Scientist: The target is a DUF503 domain-containing protein from a Poribacteria bacterium: MVVGICTLYLVLPSGSSLKEKRQVVNSIRDRIKSRYNVSIAEVDNHNSIRQITIGIACVSNSLGHARKIMSNIIEFVGQNYIYETFDYEVEII

The starting binder is a nanobody: QVQLQESGGGLVQAGGSLRLSCAASGSLVSSYNTTWYRQAPGKQREWVATMLRDGGLNYASSVEGRFTLSRDNAKNTVYLQMNSLKPEDTAVYYCNLARYGPGYWGQGTQVTVSS

Folding the sequences together gives this model.
Amino acid sequence: MVVGICTLYLVLPSGSSLKEKRQVVNSIRDRIKSRYNVSIAEVDNHNSIRQITIGIACVSNSLGHARKIMSNIIEFVGQNYIYETFDYEVEII
Amino acid sequence: QVQLQESGGGLVQAGGSLRLSCAASGSLVSSYNTTWYRQAPGKQREWVATMLRDGGLNYASSVEGRFTLSRDNAKNTVYLQMNSLKPEDTAVYYCNLARYGPGYWGQGTQVTVSS
């Protein structure tokens, strides 16, 4: 059994509002949950208007499968949102 | 203080190749995730590709199969090999070194792909 873990870090453009941040967080969470069998939540930077930190986890029996799920999510978020920066970490336990 | 210098941009015909370099000083590139972005005139900056510190790679679907990231630790440099270039690849390409935050940016290098 392996656990895939991905942490996404986004910095929204200067001038973003708390409402805009909430819309982005909700959109990421909802669209990822509808496409992938993962647990997902905002896990840090709740006080920040511009910084978004989202944690994602999956259970798998395969390193390759867990890595592929995380890569699909990373590439989906990287390509479908407006931000100043996009960064992430991946760990398979 | 970490400083980045992009290089390797230029004018190339469609189907051609370029290799972009992101050279760092003040810290090791291997201590950061390295991300390439690009921005065409009048367009939003888009994510192109990321190399994680551990060597993990992800690419935007528009460049996957054509662009390849690599790292030379001896030269403290990350490369973006761009093959089979298309006019829609025309943009200023930016390198970002980051670890859990906004990170450090280069000045950008212009890539122009003529049809």

How does it sit?

Colleague: Structures and binding outcomes here are all computed, not measured. Numbering runs sequentially along each chain. The binder's framework, including Tyr37 and Trp47, covers a target helix and the neighboring strand. CDR2 surrounds target Tyr88, CDR1 hydrogen-bonds to target Asp87, and CDR3 reaches target Tyr9 and Val11.

Scientist: What about methionine in place of Leu52, which rests against target Tyr88?

Colleague: Computed binding goes down. Methionine keeps that CDR2 contact and adds target Val90, but its flexible chain may fit less well than a branched one.

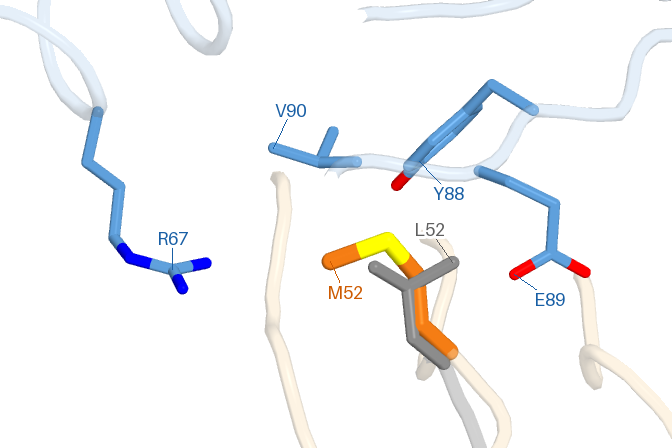
Methionine (orange) in place of Leu52 (gray), with target Tyr88 and Val90 (blue). In every panel, a dashed line is a polar contact in that particular model; the text follows the consensus of the predictions, so the two can differ.

Scientist: And glutamate in place of Tyr100, which lies against target Tyr9 and Glu89?

Colleague: That CDR3 replacement is predicted to be very harmful. No reliable pose emerges; losing the ring and putting negative charge beside target Glu89 could both matter.

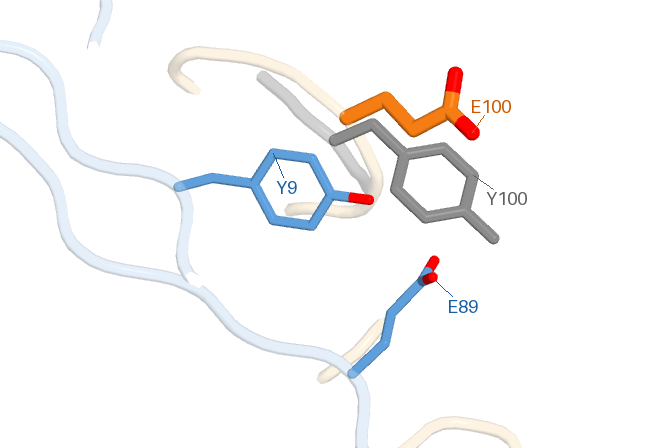
Glutamate in place of Tyr100, with target Tyr9 and Glu89.

Scientist: Leucine in place of Thr35, with glycine in place of Arg53?

Colleague: Thr35 grazes target Phe86, and Arg53 forms a salt bridge with target Glu89. The candidate badly underperforms in silico and cannot be placed confidently. Crowding or the missing charge pair may be responsible.

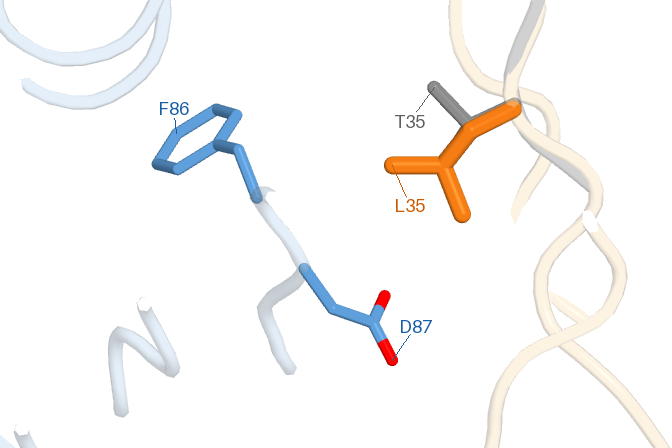
Leucine in place of Thr35, overlaid on the earlier pose, with target Phe86 and Asp87.

Scientist: Serine in place of Gly56 and tryptophan in place of Tyr59, both in CDR2?

Colleague: Gly56 has no lasting contact, and Tyr59 only brushes target Glu75. Computed binding drops sharply and the pose is uncertain, which those contacts don't explain.

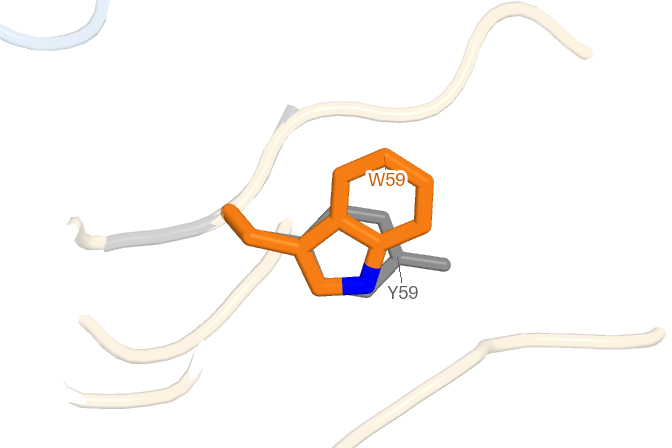
Tryptophan in place of Tyr59, overlaid on the earlier pose.

Scientist: What of arginine in place of Asn58 and valine in place of Tyr59?

Colleague: Unlike its peripheral neighbor, Asn58 hydrogen-bonds to target Ser71, Glu75 and Tyr88. The pair is predicted to destabilize the complex greatly, leaving no dependable pose. Arginine may be too long for that network.

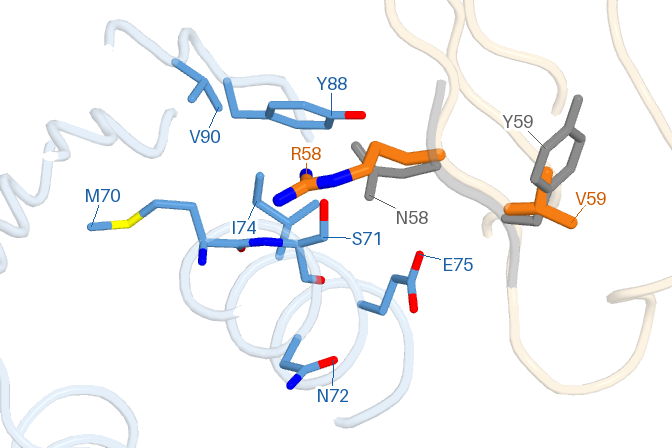
Arginine and valine in place of Asn58 and Tyr59, overlaid on the earlier pose, with target Ser71, Glu75 and Tyr88.

Scientist: In CDR3, serine in place of Ala98, glutamate in place of Tyr100 and phenylalanine in place of Gly101?

Colleague: Ala98 skims target Asp87, Tyr100 meets target Tyr9 and Glu89, and Gly101 has no steady partner. The set is computed to be very unfavorable, with its placement unresolved. The glutamate, predicted to be harmful alone, could suffice.

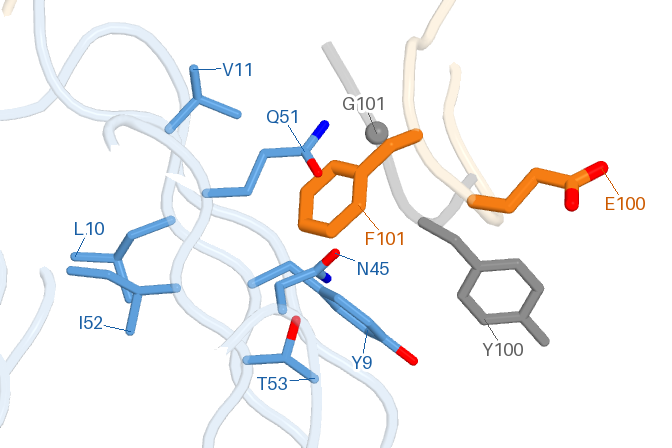
Glutamate and phenylalanine in place of Tyr100 and Gly101, with target Tyr9 and Val11.

Scientist: Arginine in place of Asn33, plus phenylalanine in place of Pro102?

Colleague: Asn33 hydrogen-bonds to the target's Asp87 and Tyr88 backbone; Pro102 leans on target Val11. Computed binding falls steeply, without a trustworthy pose. Either larger side chain might crowd the target's strands.

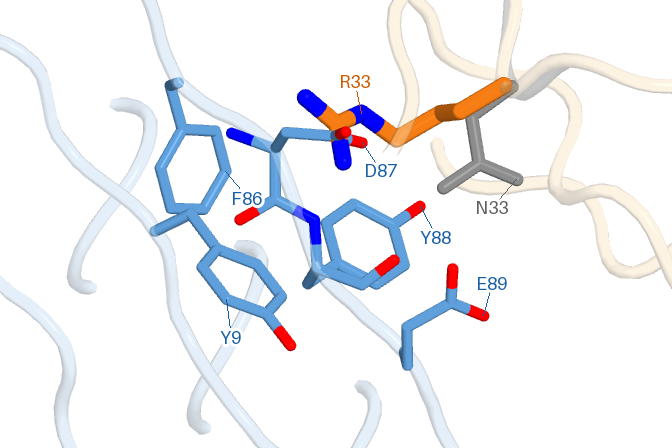
Arginine in place of Asn33, overlaid on the earlier pose, with target Asp87 and Tyr88.

Scientist: Glutamate in place of Arg53, tyrosine in place of Asn58 and serine in place of Asn96?

Colleague: Arg53 pairs with target Glu89, Asn58 bonds to target Ser71, Glu75 and Tyr88, and Asn96 grazes target Thr85. This is predicted to be highly harmful. The pose is unclear, though repulsion from target Glu89 may contribute.

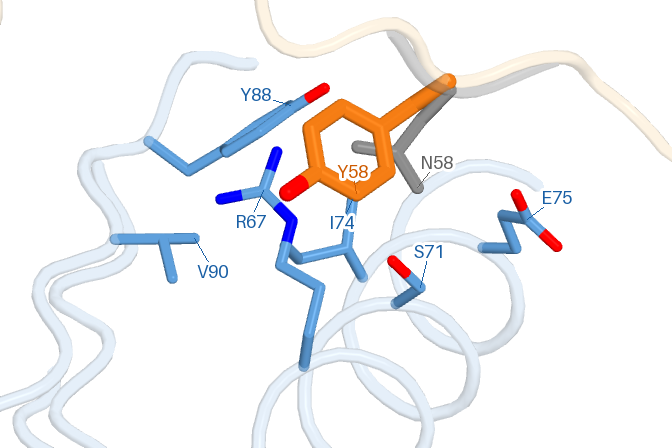
Tyrosine in place of Asn58, overlaid on the earlier pose, with target Ser71 and Tyr88.

Scientist: What about valine in place of Pro102, which touches target Val11?

Colleague: Computed binding goes up, and this becomes the working design. Valine only brushes target Gln51, but binder Ala98 and the Gly101 backbone now engage target Asp87. Removing proline's constraint probably lets CDR3 resettle.

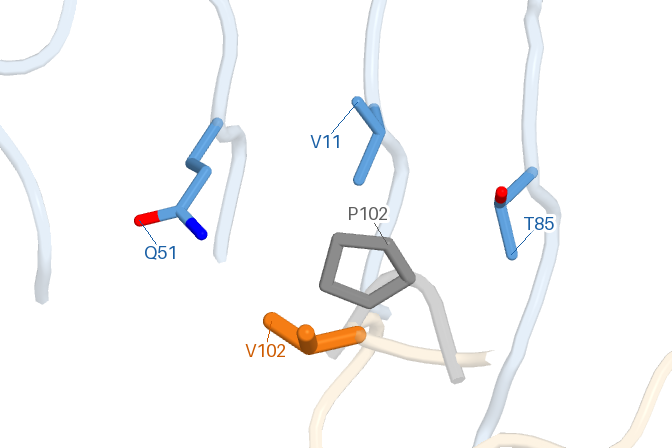
Valine in place of Pro102, with target Val11 and Gln51.

Scientist: Lysine in place of Asn58, valine in place of Asn96 and phenylalanine in place of Arg99?

Colleague: Asn58 now bonds to target Ser71 and Tyr88, Asn96 skims target Thr85, and Arg99 pairs with target Glu89. The candidate underperforms severely in silico, with no convincing pose. Lost polar contacts are a plausible cause.

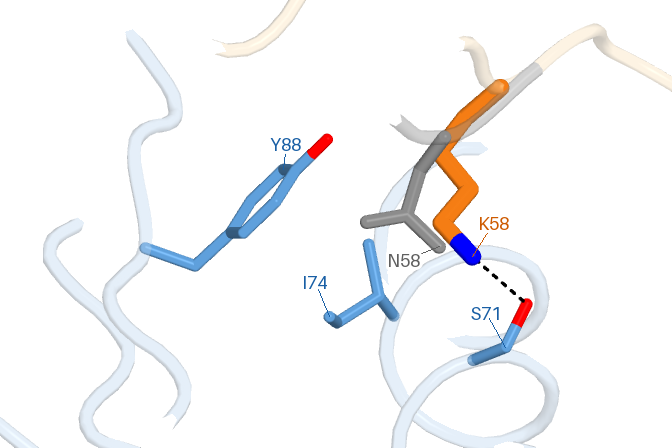
Lysine in place of Asn58, with target Ser71 and Tyr88.

Scientist: And just tyrosine in place of Asn58, the partner of target Ser71 and Tyr88?

Colleague: It is computed to be unfavorable. The ring lies against both, plus target Ile74 and Val90, but packing apparently doesn't repay asparagine's lost hydrogen bonds.

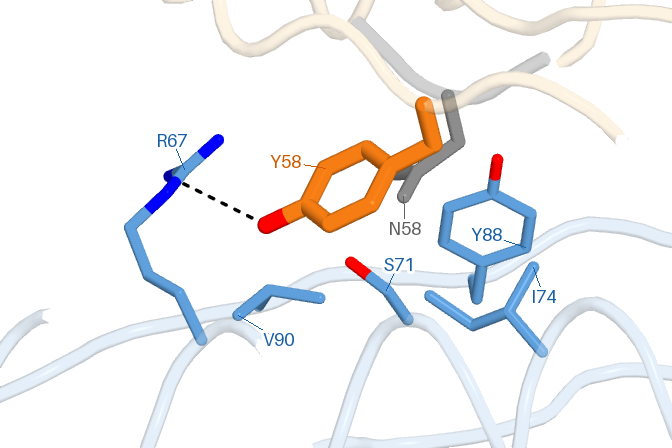
Tyrosine in place of Asn58, with target Ser71, Ile74, Tyr88 and Val90.

Scientist: Histidine in place of Asn58, between those same partners?

Colleague: That underperforms in silico too. Both hydrogen bonds survive, so the contacts don't explain it; perhaps the site prefers something smaller.

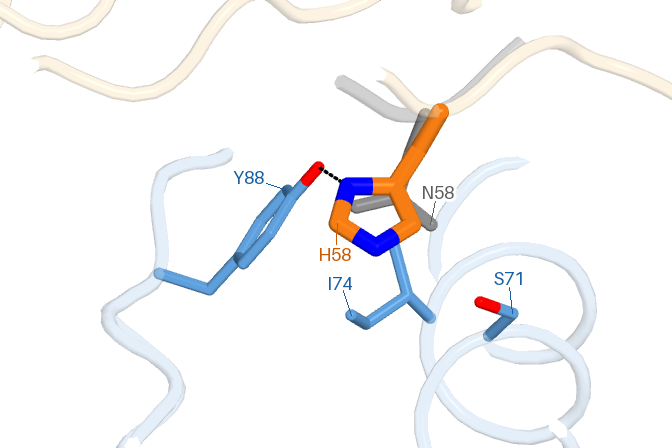
Histidine in place of Asn58, with target Ser71 and Tyr88.

Scientist: Alanine in place of Thr35 and valine in place of Thr50?

Colleague: Thr35 lightly touches target Phe86, while Thr50 sits against target Tyr88. Together the replacements are predicted to destabilize the complex markedly. Valine keeps its contact, but binder Ala35, Tyr37 and Trp47 lose theirs with target Phe86, which may outweigh new salt bridges elsewhere.

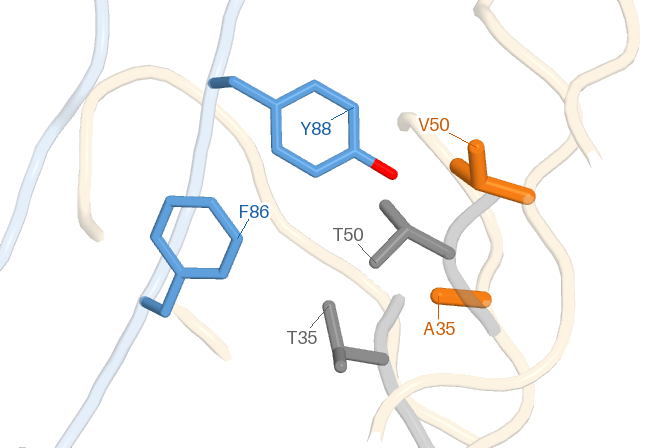
Alanine and valine in place of Thr35 and Thr50, with target Phe86 and Tyr88.

Scientist: Methionine in place of Asp54, aspartate in place of Asn58 and leucine in place of Tyr100?

Colleague: Asp54 grazes target Val90, Asn58 bonds to target Ser71 and Tyr88, and Tyr100 contacts target Tyr9 and Asp87. Computed binding goes far down. Without a reliable pose, the three effects can't be separated.

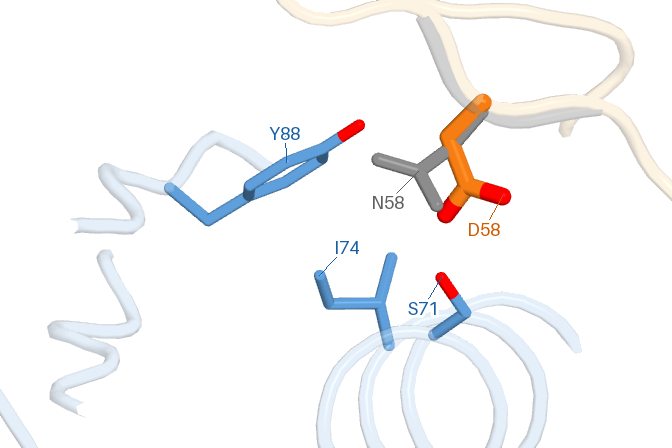
Aspartate in place of Asn58, overlaid on the earlier pose, with target Ser71 and Tyr88.

Scientist: Isoleucine in place of Leu52, aspartate in place of Asn58 and histidine in place of Tyr100?

Colleague: Leu52 rests on target Tyr88; the others start as just described. This candidate greatly outperforms the working design in silico and takes its place. Ile52 adds target Val90, Asp58 keeps both hydrogen bonds and gains a salt bridge to target Arg67, and His100 hydrogen-bonds to target Tyr9 and Glu89. Better polar matching seems likely, but the previous candidate also had Asp58, so credit belongs to the combination.

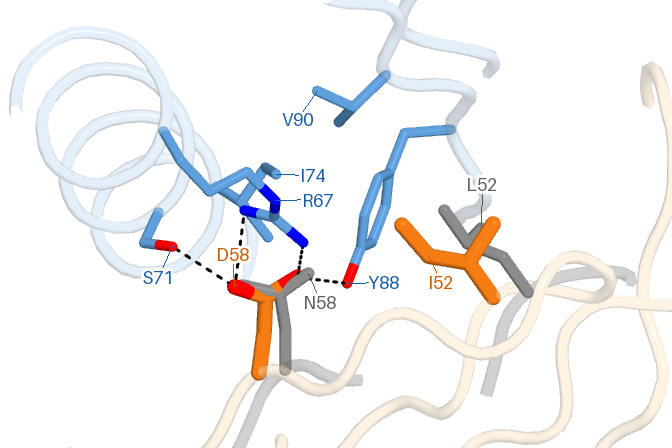
Isoleucine and aspartate in place of Leu52 and Asn58, with target Arg67, Tyr88 and Val90.

Scientist: Tyrosine in place of Asp58 and arginine in place of His100, the residues making those polar contacts?

Colleague: The pair is computed to be strongly unfavorable. Arg100 forms a salt bridge with target Glu89, but Tyr58 merely lies against target Ser71 and Ile74. Losing aspartate's network probably contributes.

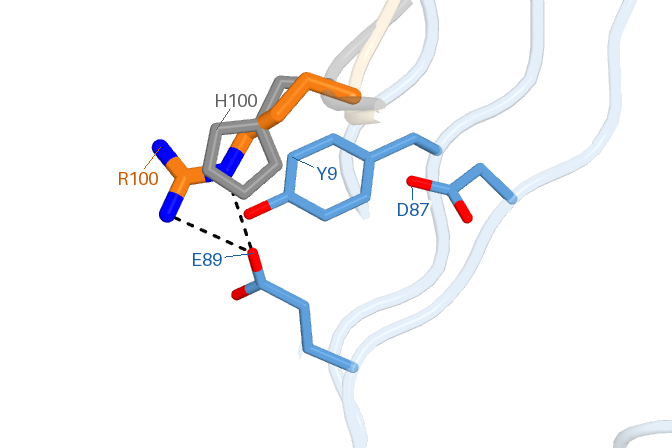
Arginine in place of His100, with target Tyr9, Asp87 and Glu89.

Scientist: Threonine in place of Ile52 and leucine in place of Gly101?

Colleague: Ile52 contacts target Tyr88 and Val90; Gly101 skims target Tyr9, Val11 and Asp87. The pair is predicted to be helpful, and both join the working design. Thr52 keeps only target Tyr88, Leu101 nestles against target Tyr9, Val11 and Gln51, and binder Arg53 pairs with target Asp87. Covering the largely nonpolar patch under leucine may help, though neither replacement appears alone.

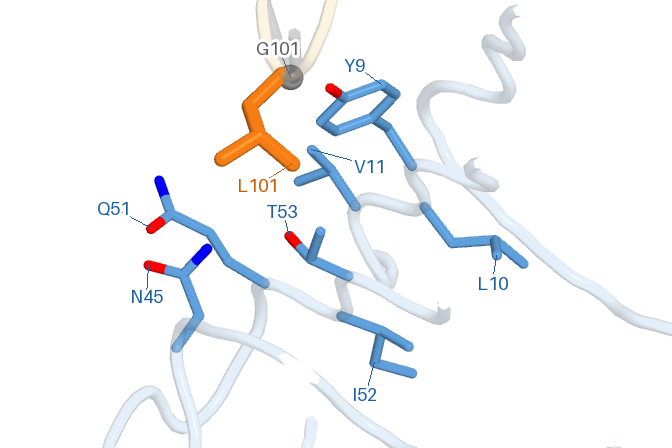
Leucine in place of Gly101, with target Tyr9, Val11 and Gln51.

Scientist: Tryptophan in place of Asp58 and asparagine in place of Arg99?

Colleague: Asp58 links target Arg67, Ser71 and Tyr88, while Arg99 now just brushes target Asp87. Computed binding declines sharply. Tryptophan spreads across the target helix without aspartate's polar bonds, and Asn99 makes only glancing contact. Bulk again seems a poor substitute.

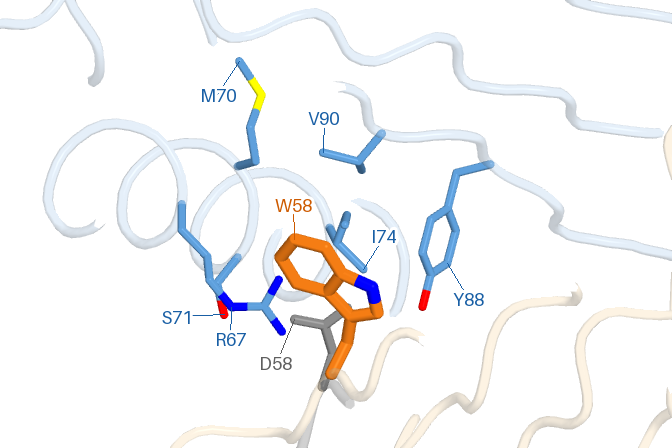
Tryptophan in place of Asp58, with target Arg67, Met70, Ser71 and Tyr88.

Scientist: Which design is best overall?

Colleague: The one carrying Thr52, Asp58, His100, Leu101 and Val102, which far outperforms the start in silico and has a confidently modeled interface: QVQLQESGGGLVQAGGSLRLSCAASGSLVSSYNTTWYRQAPGKQREWVATMTRDGGLDYASSVEGRFTLSRDNAKNTVYLQMNSLKPEDTAVYYCNLARHLVGYWGQGTQVTVSS

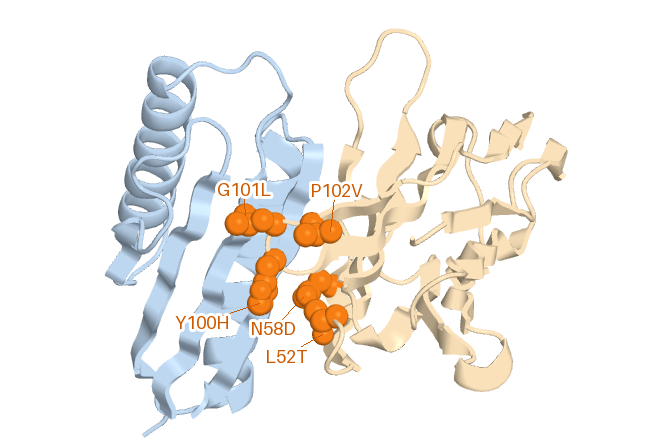
The final complex, with the target pale blue, the binder pale orange and changed side chains as orange spheres.

Scientist: So what does this target want from a binder?

Colleague: The predictions favor a short hydrogen-bond acceptor at binder position 58, facing target Ser71 and Tyr88; in suitable company, aspartate also engages target Arg67. Binder Thr50 and a branched residue at 52 flank target Tyr88, while binder Asn33 and a positive Arg53 meet the acidic target Asp87 and Glu89. In CDR3, they favor a polar ring at 100, leucine at 101 over target Tyr9 and Val11, and valine over proline at 102. The framework aromatics Tyr37 and Trp47 cover target Tyr83 and the helix. The predictions discourage bulky or positive residues at 58, glutamate at 100 and methionine at 52, though several of these preferences rest on replacements made together.